# A helical minibinder on a DUF1450 domain

The surface covered by the binder was made of two neighbouring strands, the loops around them and parts of two helices. It mixed hydrophobic side chains with hydroxyl groups and charged residues. It belonged to a DUF1450 domain-containing protein from Aneurinibacillus, and a 68-residue minibinder lay across it.

Target sequence: MSNKIKVEFCQNNVNRHASSQNALAFVKEHVPEDTVHLVEMKCGGICVACKMSPYALIDKKYVTSLDADEFFQRFKKELEKQTAAATARKAI

Starting binder sequence: SSSGMSEAEKRREFRKAKGIFKEMIRQLREKGKSDAEAEELARKFKEALREVGLEEYADEIDEVLAST

Predicted starting complex, target first:
């Protein structure tokens, strides 16, 4: 079974929120392809989530922040946590 | 529906909004914010749902607030 973590961004959310754009760029530039399966999705023209906050999903867990300026740091912390957990599961 | 979305699409869009709302409420509570602030956030989410034709899900926001 692959050790990859699924990370999902909404394209509308990235376009609306600089912190989401920074998180996407971080994954593309600094996270190896064999660690993460990156998915960039579109909302079908309705985007309640995008109106409310920057967000991403890491293995089905929603990552967001009350303060949009804190989203990127929260995202990195959660990605690091989930990557470590996935590695530990494979070793067991 | 006047929104132009199927029931499946409506539920999918609501599920995303619900997931975001739950996490934001968790963060509010973690920071020790008041119930009034949580209720205001719920009001904003319900307003956003109404604007896009998902008002039928507004009661679920209140349920999440009560259980979180």
């Amino acid at each position: 079974m692959s050790n990859k973590i699924k990370v999902e961004f909404c394209q509308n959310n990235v376009n609306r929120h600089a912190s989401s754009q920074n998180a996407l760029a971080f994954v593309k530039e600094h996270v190896p392809e064999d660690t993460v399966h990156l998915v960039e999705m579109k909302c079908g023209g309705i985007c309640v989530a995008c109106k409310m906050s920057p967000y991403a999903l890491i293995d089905k867990k929603y990552v967001t922040s009350l303060d949009a300026d804190e989203f990127f740091q929260r995202f990195k912390k959660e990605l690091e946590k989930q990557t470590a957990a996935a590695t530990a599961r494979k070793a067991i | 529906s006047s929104s132009g979305m199927s029931e499946a699409e409506k539920r999918r869009e609501f599920r995303k909004a619900k997931g975001i709302f739950k996490e934001m409420i968790r963060q509010l509570r973690e920071k020790g914010k008041s119930d009034a602030e949580a209720e205001e956030l719920a009001r904003k989410f319900k307003e956003a749902l109404r604007e896009v034709g998902l008002e039928e899900y507004a009661d679920e926001i209140d349920e999440v607030l009560a259980s979180t």

The binder's first helix ran over the target's Tyr55, Tyr62 and Thr64 toward Leu66, Glu70 and Arg74. Its second helix faced the target's Ile46, Val48, Lys51 and Met52.

Nothing was measured in a laboratory: every structure was predicted, and every outcome was judged from those predictions. A script chose the changes, all in the binder, and each mutant was built on and compared with the incumbent, the best design up to that point.

## E13M/K31R/A48I

The binder's Glu13 grazed the target's Ile46 and Cys47, and its Ala48 grazed Val48 and Met52. Its Lys31 formed a salt bridge with the target's Glu70, close to the positive Arg74. Per the model, the three changes together probably lowered affinity, and the starting design remained the incumbent.

Met13 rested on the target's Ile46, Arg31 paired with Asp67 and Glu70, and Ile48 lay against Val48, Lys51 and Met52. These contacts looked favorable and did not explain the loss.

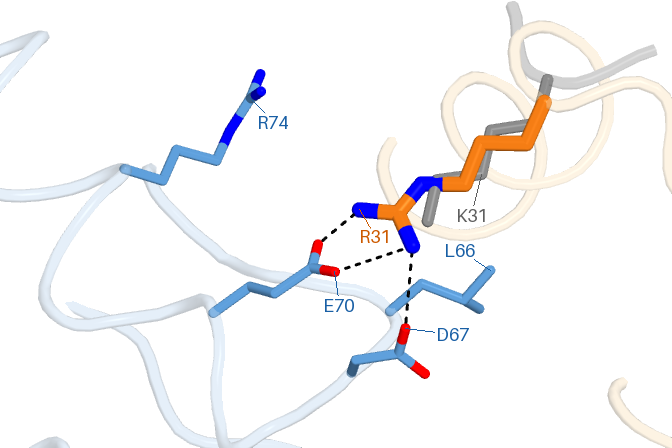
K31R beside the target's Leu66, Asp67, Glu70 and Arg74, with the old side chain in gray, the new one in orange and target residues in blue. Here and below, any dashes link polar atoms that lie close in one sampled model; the text counts only contacts that most of the models share.

## E23D/K44L/L49K

The binder's Glu23 lay against the target's Thr64, its Lys44 brushed Met52, and its Leu49 rested on Val48. Our model estimated that this mutant bound far more weakly, and it was discarded.

No reliable bound arrangement emerged. Lysine may have placed a charge where the target's Val48 needed a hydrophobic partner, and aspartate may have been too short at 23, but the effects could not be separated.

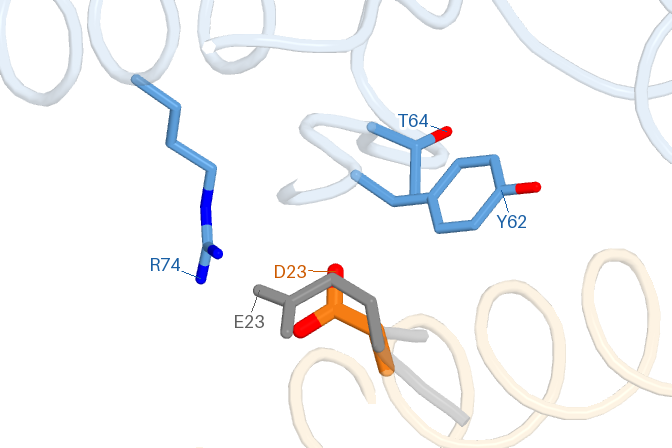
E23D with the target's Tyr62, Thr64 and Arg74.

## E13L/E23H/A48L

This mutant replaced the binder's Glu13, at the fringe of the target's Ile46 and Cys47; its Glu23, on Thr64; and its Ala48, just touching Val48 and Met52. According to the structural model, binding fell sharply, so the incumbent stayed.

The binder could not be placed with confidence. The mutant shared the loss of Glu23, and larger hydrophobic residues at 13 and 48, with earlier ones, leaving several possible causes.

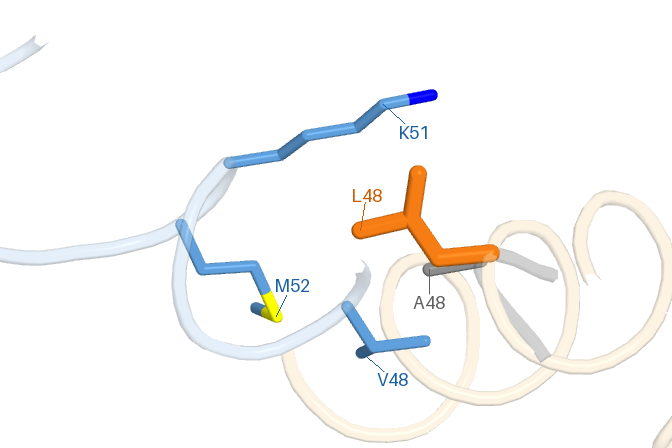
A48L with the target's Val48, Lys51 and Met52.

## K44I

The binder's Lys44, in the second helix, made only glancing contact with the target's Met52. Per the model, isoleucine here probably reduced affinity, and the change was not kept.

Ile44 found no lasting partner, although the binder's Ile20 gained contact with the target's Ala49. The contacts offered no clear cause; a hydrophobic residue may simply have been ill suited to a position at the edge of the interface.

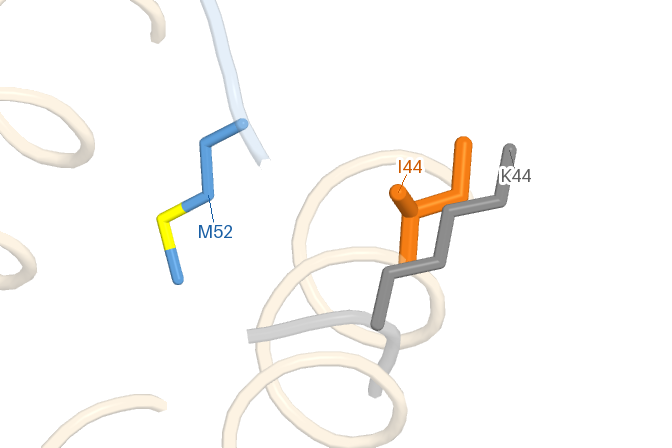
K44I with the target's Met52.

## M5Y/E23F/Q27Y

The binder's Met5, in a loop, had no consistent target contact, while its Glu23 lay on the target's Thr64. Its Gln27 hydrogen-bonded to the target's backbone at Thr64 and Leu66 and leaned on Leu66 and Arg74. Our model estimated that the three aromatic replacements greatly diminished binding, and they were dropped.

The complex had no dependable geometry. Rings at 23 and 27, one helical turn apart, may have crowded the target's strand and removed the backbone hydrogen bonds.

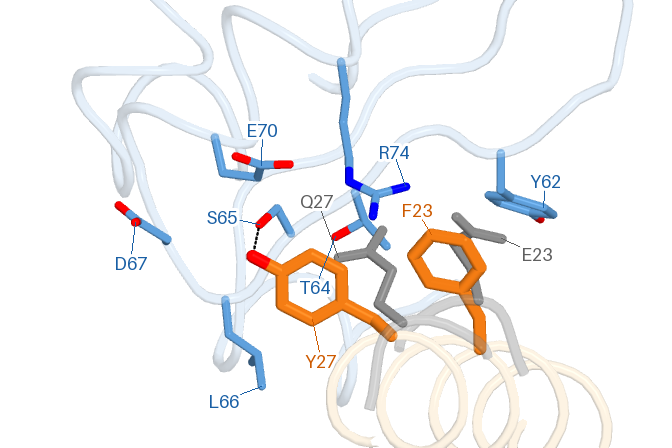
Q27Y and E23F near the target's Tyr62, Thr64, Leu66, Glu70 and Arg74.

## K16T

The binder's Lys16, in the first helix, lay against the target's Tyr62. According to the structural model, threonine increased binding, and this mutant became the incumbent.

Thr16 touched the target's Tyr55 as well as Tyr62. A compact side chain bearing a methyl group probably fitted these rings better than a long, flexible, charged one.

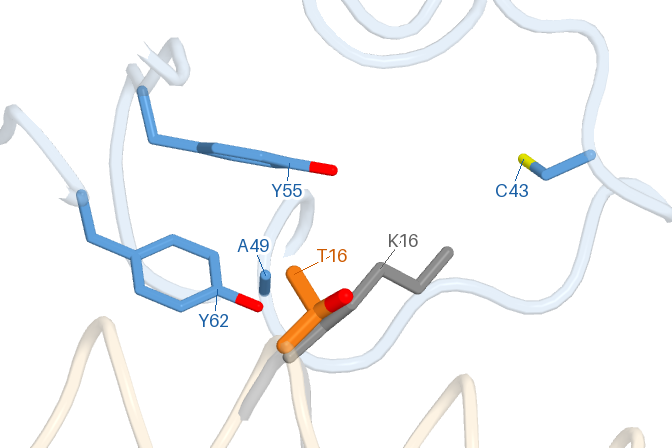
K16T with the target's Cys43, Ala49, Tyr55 and Tyr62.

## M24F

The binder's Met24 sat against the target's Ser53 and Leu66. Per the model, phenylalanine probably lowered affinity by a wide margin, and the incumbent was retained.

Phe24 kept both partners and also reached the target's Thr64 and Ser65. The wider contact brought no benefit, perhaps because a rigid ring fitted poorly among these small polar residues.

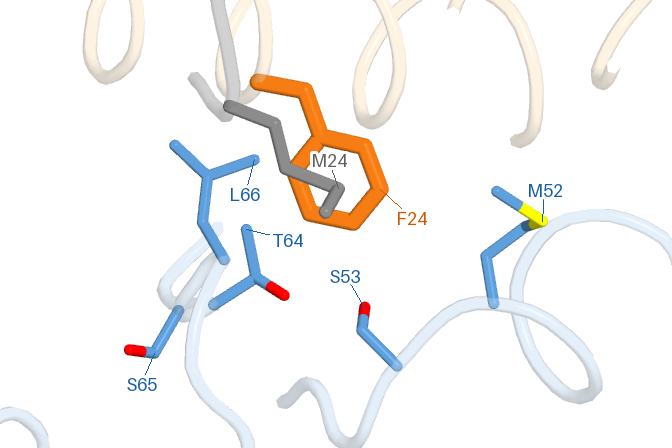
M24F with the target's Met52, Ser53, Thr64, Ser65 and Leu66.

## E13D/R15E/I20V

The binder's Glu13 skimmed the target's Cys43, Ile46, Cys47 and Val48, and its Arg15 skimmed Tyr62. Its Ile20 sat on the target's Tyr55, Tyr62 and Thr64. Our model estimated that the changes boosted binding, and all three passed into the new incumbent.

Asp13 settled on the target's Ile46, Glu15 stayed marginal to Tyr62, and Val20 met Ala49, Tyr55 and Thr64. Shorter side chains at 13 and 20 may have let the helix seat more snugly, though no change was tested alone.

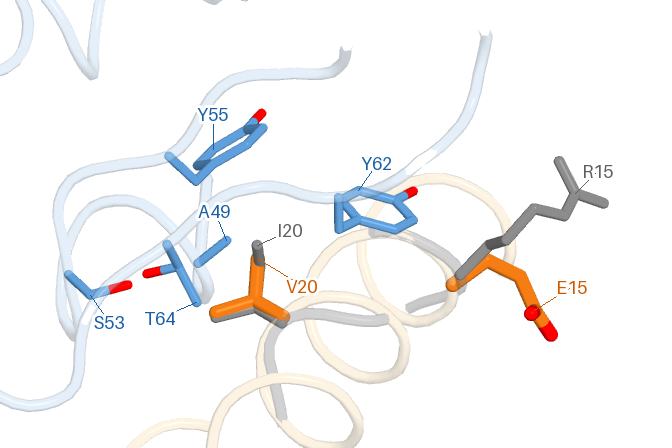
I20V and R15E with the target's Ala49, Ser53, Tyr55, Tyr62 and Thr64.

## T16I/A17M/Q27Y

The binder's Thr16 now rested on the target's Tyr55 and its Ala17 on Val48. Its Gln27 still bonded to the target's backbone at Thr64 and Leu66, touching Leu66 and Arg74. According to the structural model, this mutant bound much less well, and it was set aside.

Ile16 and Met17 kept the same partners. Tyr27 lay on the target's Leu66, Glu70 and Arg74 and hydrogen-bonded to Glu70, but the backbone bonds were gone. The binder's Glu23 reached the target's Tyr62, and both Glu23 and Glu30 paired with Arg74, while the binder's Leu49 left Val48. The gains apparently could not make up for the losses.

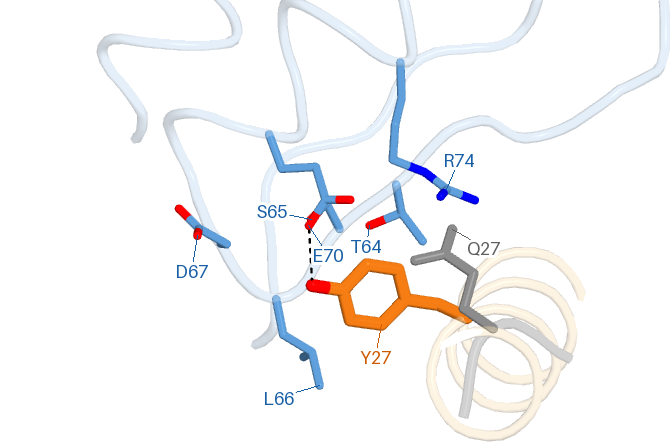
Q27Y with the target's Thr64, Ser65, Leu66, Asp67, Glu70 and Arg74.

## M24N/Q27N/F45Y

The binder's Met24 touched the target's Ser53 and Leu66, its Gln27 held the backbone of Thr64 and Leu66 beside Arg74, and its Phe45 lay on Met52. Per the model, the combination probably boosted affinity, and it became the incumbent.

Asn24 hydrogen-bonded to the target's Ser53 and touched Thr64 and Leu66. Asn27 bonded to both the target's Thr64 backbone and Arg74, while Tyr45 stayed on Met52. The binder's Glu23 gained the target's Tyr62, its Glu30 paired with Arg74, and its Lys31 pressed against Glu70. The binder's Arg26 no longer crowded the like-charged Arg74, and its Leu28 drew back from Leu66.

Short amides, which both donate and accept hydrogen bonds, plausibly suited this polar patch, but the credit belonged to the three changes jointly.

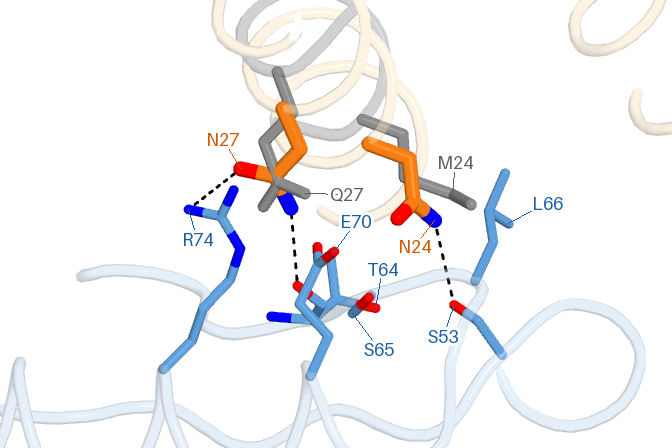
Q27N and M24N with the target's Ser53, Thr64, Ser65, Leu66, Glu70 and Arg74.

## N27K

The binder's Asn27 linked the target's Thr64 backbone and Arg74 through hydrogen bonds. Our model estimated that lysine severely diminished binding, and asparagine was kept.

The prediction gave no trustworthy placement. Lysine cannot accept a hydrogen bond from arginine, and its positive charge would probably have been repelled by the target's Arg74.

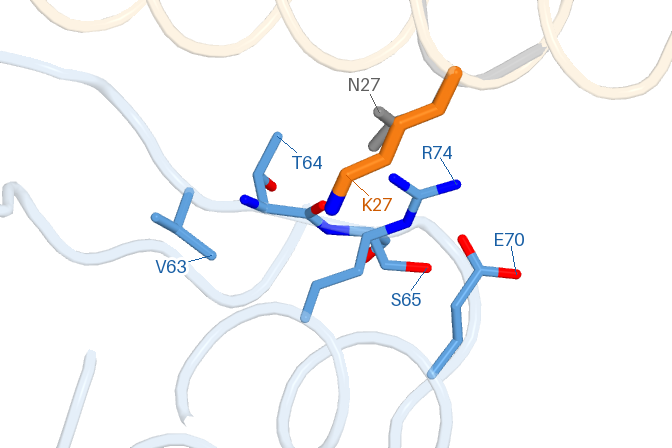
N27K laid onto the incumbent's pose, with the target's Val63, Thr64, Ser65, Glu70 and Arg74.

## E15R/N27D/E30F

The binder's Glu15 lightly touched the target's Tyr62, its Asn27 bonded to the Thr64 backbone and Arg74, and its Glu30 formed a salt bridge with Arg74. According to the structural model, binding decreased, and the incumbent stood.

Arg15 remained marginal and Phe30 had no regular partner. Asp27 paired with the target's Arg74, but lost the backbone bond and sat near the like-charged Glu70. The binder's Glu23, Asn24 and Lys31 lost packing against the target's Tyr62, Thr64 and Glu70, respectively; its Lys31 neared Arg74 and its Leu28 regained Leu66. A salt bridge at 27 seemed an inadequate replacement for the amide and Glu30 together.

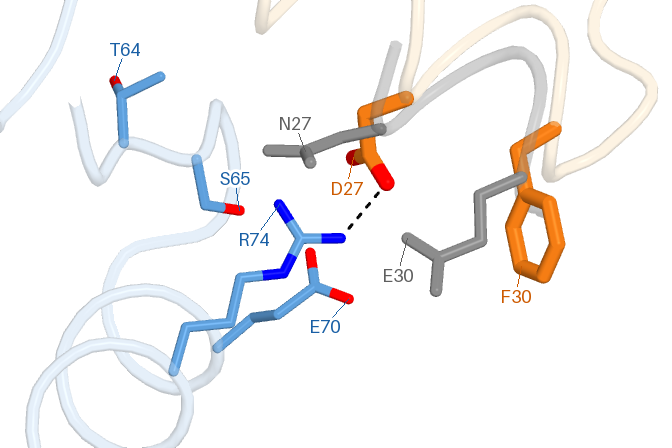
N27D and E30F with the target's Thr64, Ser65, Glu70 and Arg74.

## M5Q/N24Q/E51Y

In the incumbent, the binder's Met5 lay on the target's Ile46, its Asn24 bonded to Ser53 beside Thr64 and Leu66, and its Glu51 paired with the target's Lys51. Per the model, the mutant probably lost much of its affinity, and it was not adopted.

Gln24 kept those contacts and added a hydrogen bond to the target's Thr64. However, Gln5 left the interface, Tyr51 only brushed the target's Lys51, and the binder's Lys31 no longer packed against Glu70. The lost salt bridge and hydrophobic contact may have mattered more than the longer amide.

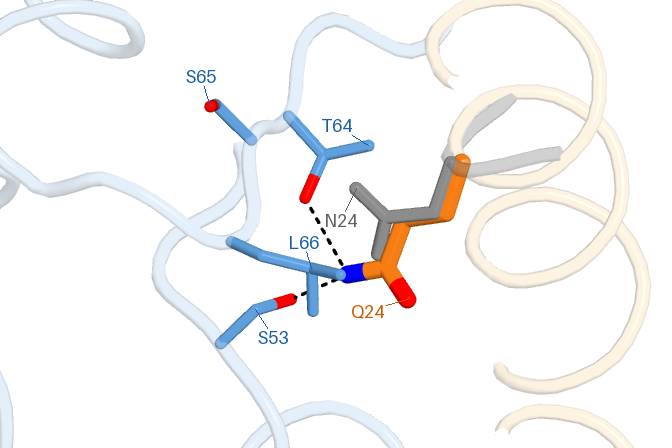
N24Q with the target's Ser53, Thr64, Ser65 and Leu66.

## E23R

The binder's Glu23 by now formed a salt bridge with the target's Lys61 and lay across Tyr62 and Thr64. Our model estimated that arginine weakened binding drastically, and the glutamate stayed.

No convincing complex was predicted. Reversing the charge probably turned attraction to the target's Lys61 into repulsion. The earlier aspartate, histidine and phenylalanine mutants, though carrying other changes, suggested that length and shape counted too.

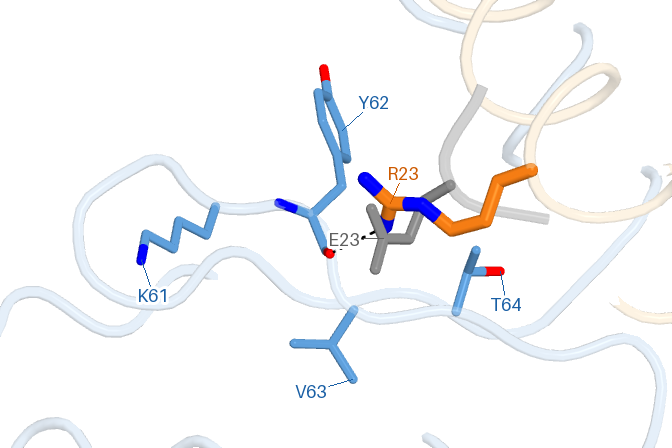
E23R with the target's Lys61, Tyr62, Val63 and Thr64.

## A17M/L28W/Y45H

The binder's Ala17 sat on the target's Val48, its Leu28 grazed Leu66, and its Tyr45 rested on Met52. According to the structural model, the changes greatly decreased binding, and none was carried forward.

Met17 reached the target's Val48 and Ala49, Trp28 lay on Leu66, and His45 kept Met52. The binder's Asp13 gained the target's Cys47 and its Val52 gained Val48, but its Leu49 lost Val48. That loss occurred in both A17M mutants, suggesting that methionine displaced the leucine.

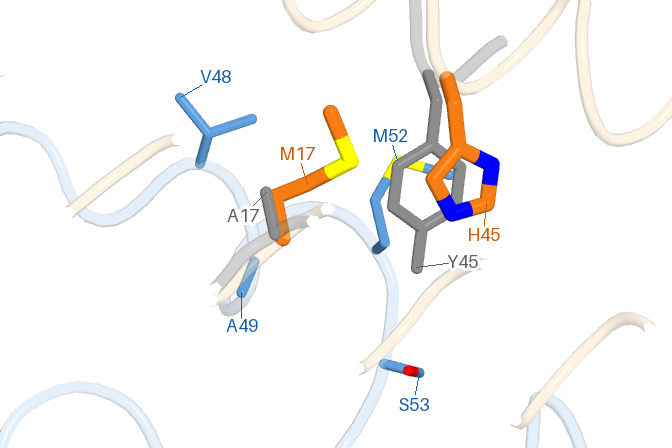
A17M and Y45H with the target's Val48, Ala49, Met52 and Ser53.

## N27S/E30D/L49I

The binder's Asn27 held the target's Thr64 backbone and Arg74, its Glu30 also engaged Arg74, and its Leu49 covered Val48. Per the model, these changes probably lowered affinity steeply, leaving the incumbent in place.

The binder's position was too uncertain to assign contacts. Serine and aspartate may both have fallen short of their partners, and isoleucine's branching may have altered the fit on the target's Val48.

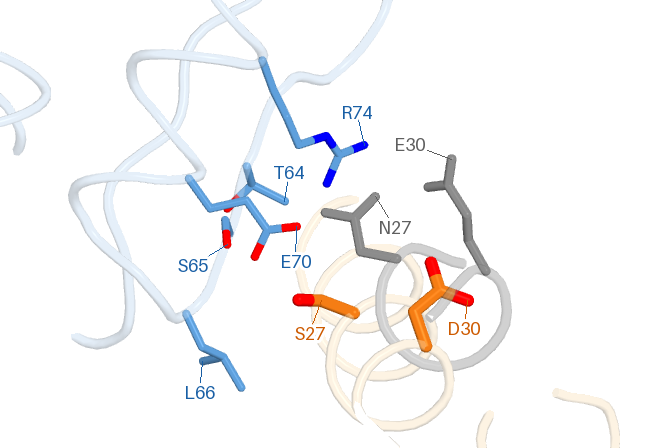
N27S and E30D with the target's Thr64, Ser65, Leu66, Glu70 and Arg74.

## The resulting design

The best design overall carried E13D/R15E/K16T/I20V/M24N/Q27N/F45Y. Its interface was modelled with confidence, and it was predicted to bind far better than the starting design.

Final binder sequence: SSSGMSEAEKRRDFETAKGVFKENIRNLREKGKSDAEAEELARKYKEALREVGLEEYADEIDEVLAST

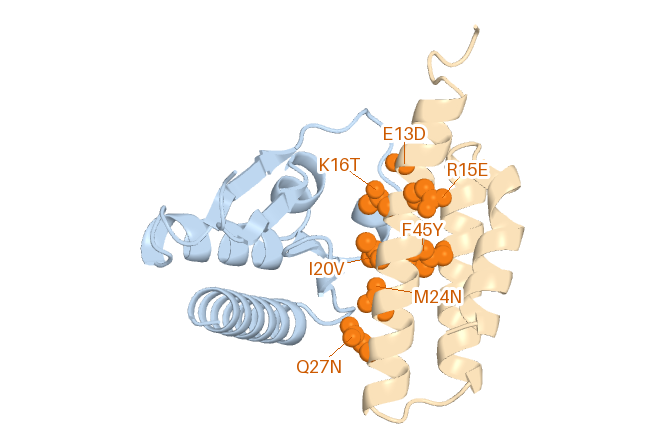
The whole final complex, with the target in pale blue, the binder in pale orange and the side chains that differ from the start as orange spheres.

## What the target asked of a binder

The predictions favored compact side chains along the binder's first helix: Thr16 on the target's Tyr55, Ala17 on Val48, and Val20 among Ala49, Tyr55, Tyr62 and Thr64. Further along they favored short, neutral amides, with Asn24 bonding to the target's Ser53 and Asn27 to the Thr64 backbone and Arg74.

Complementary charges bordered this core, with the binder's Glu23, Glu30, Lys31 and Glu51 meeting the target's Lys61, Arg74, Glu70 and Lys51, respectively. From the second helix, Leu41, Tyr45, Leu49 and Val52 offered hydrophobic surface to the target's Leu66, Met52, Val48 and Ile46, and the binder's Met5 and Asp13 also touched Ile46.

Single changes argued against a positive charge at binder position 23 or 27, phenylalanine at 24 and isoleucine at 44. Combined changes argued less firmly against bulk at 17 or 48, tyrosine at 27, and any replacement of Glu23, Glu30, Leu49 or Glu51. Across the series, the predictions favored close fit and matched polar groups over larger side chains that merely touched more of the target.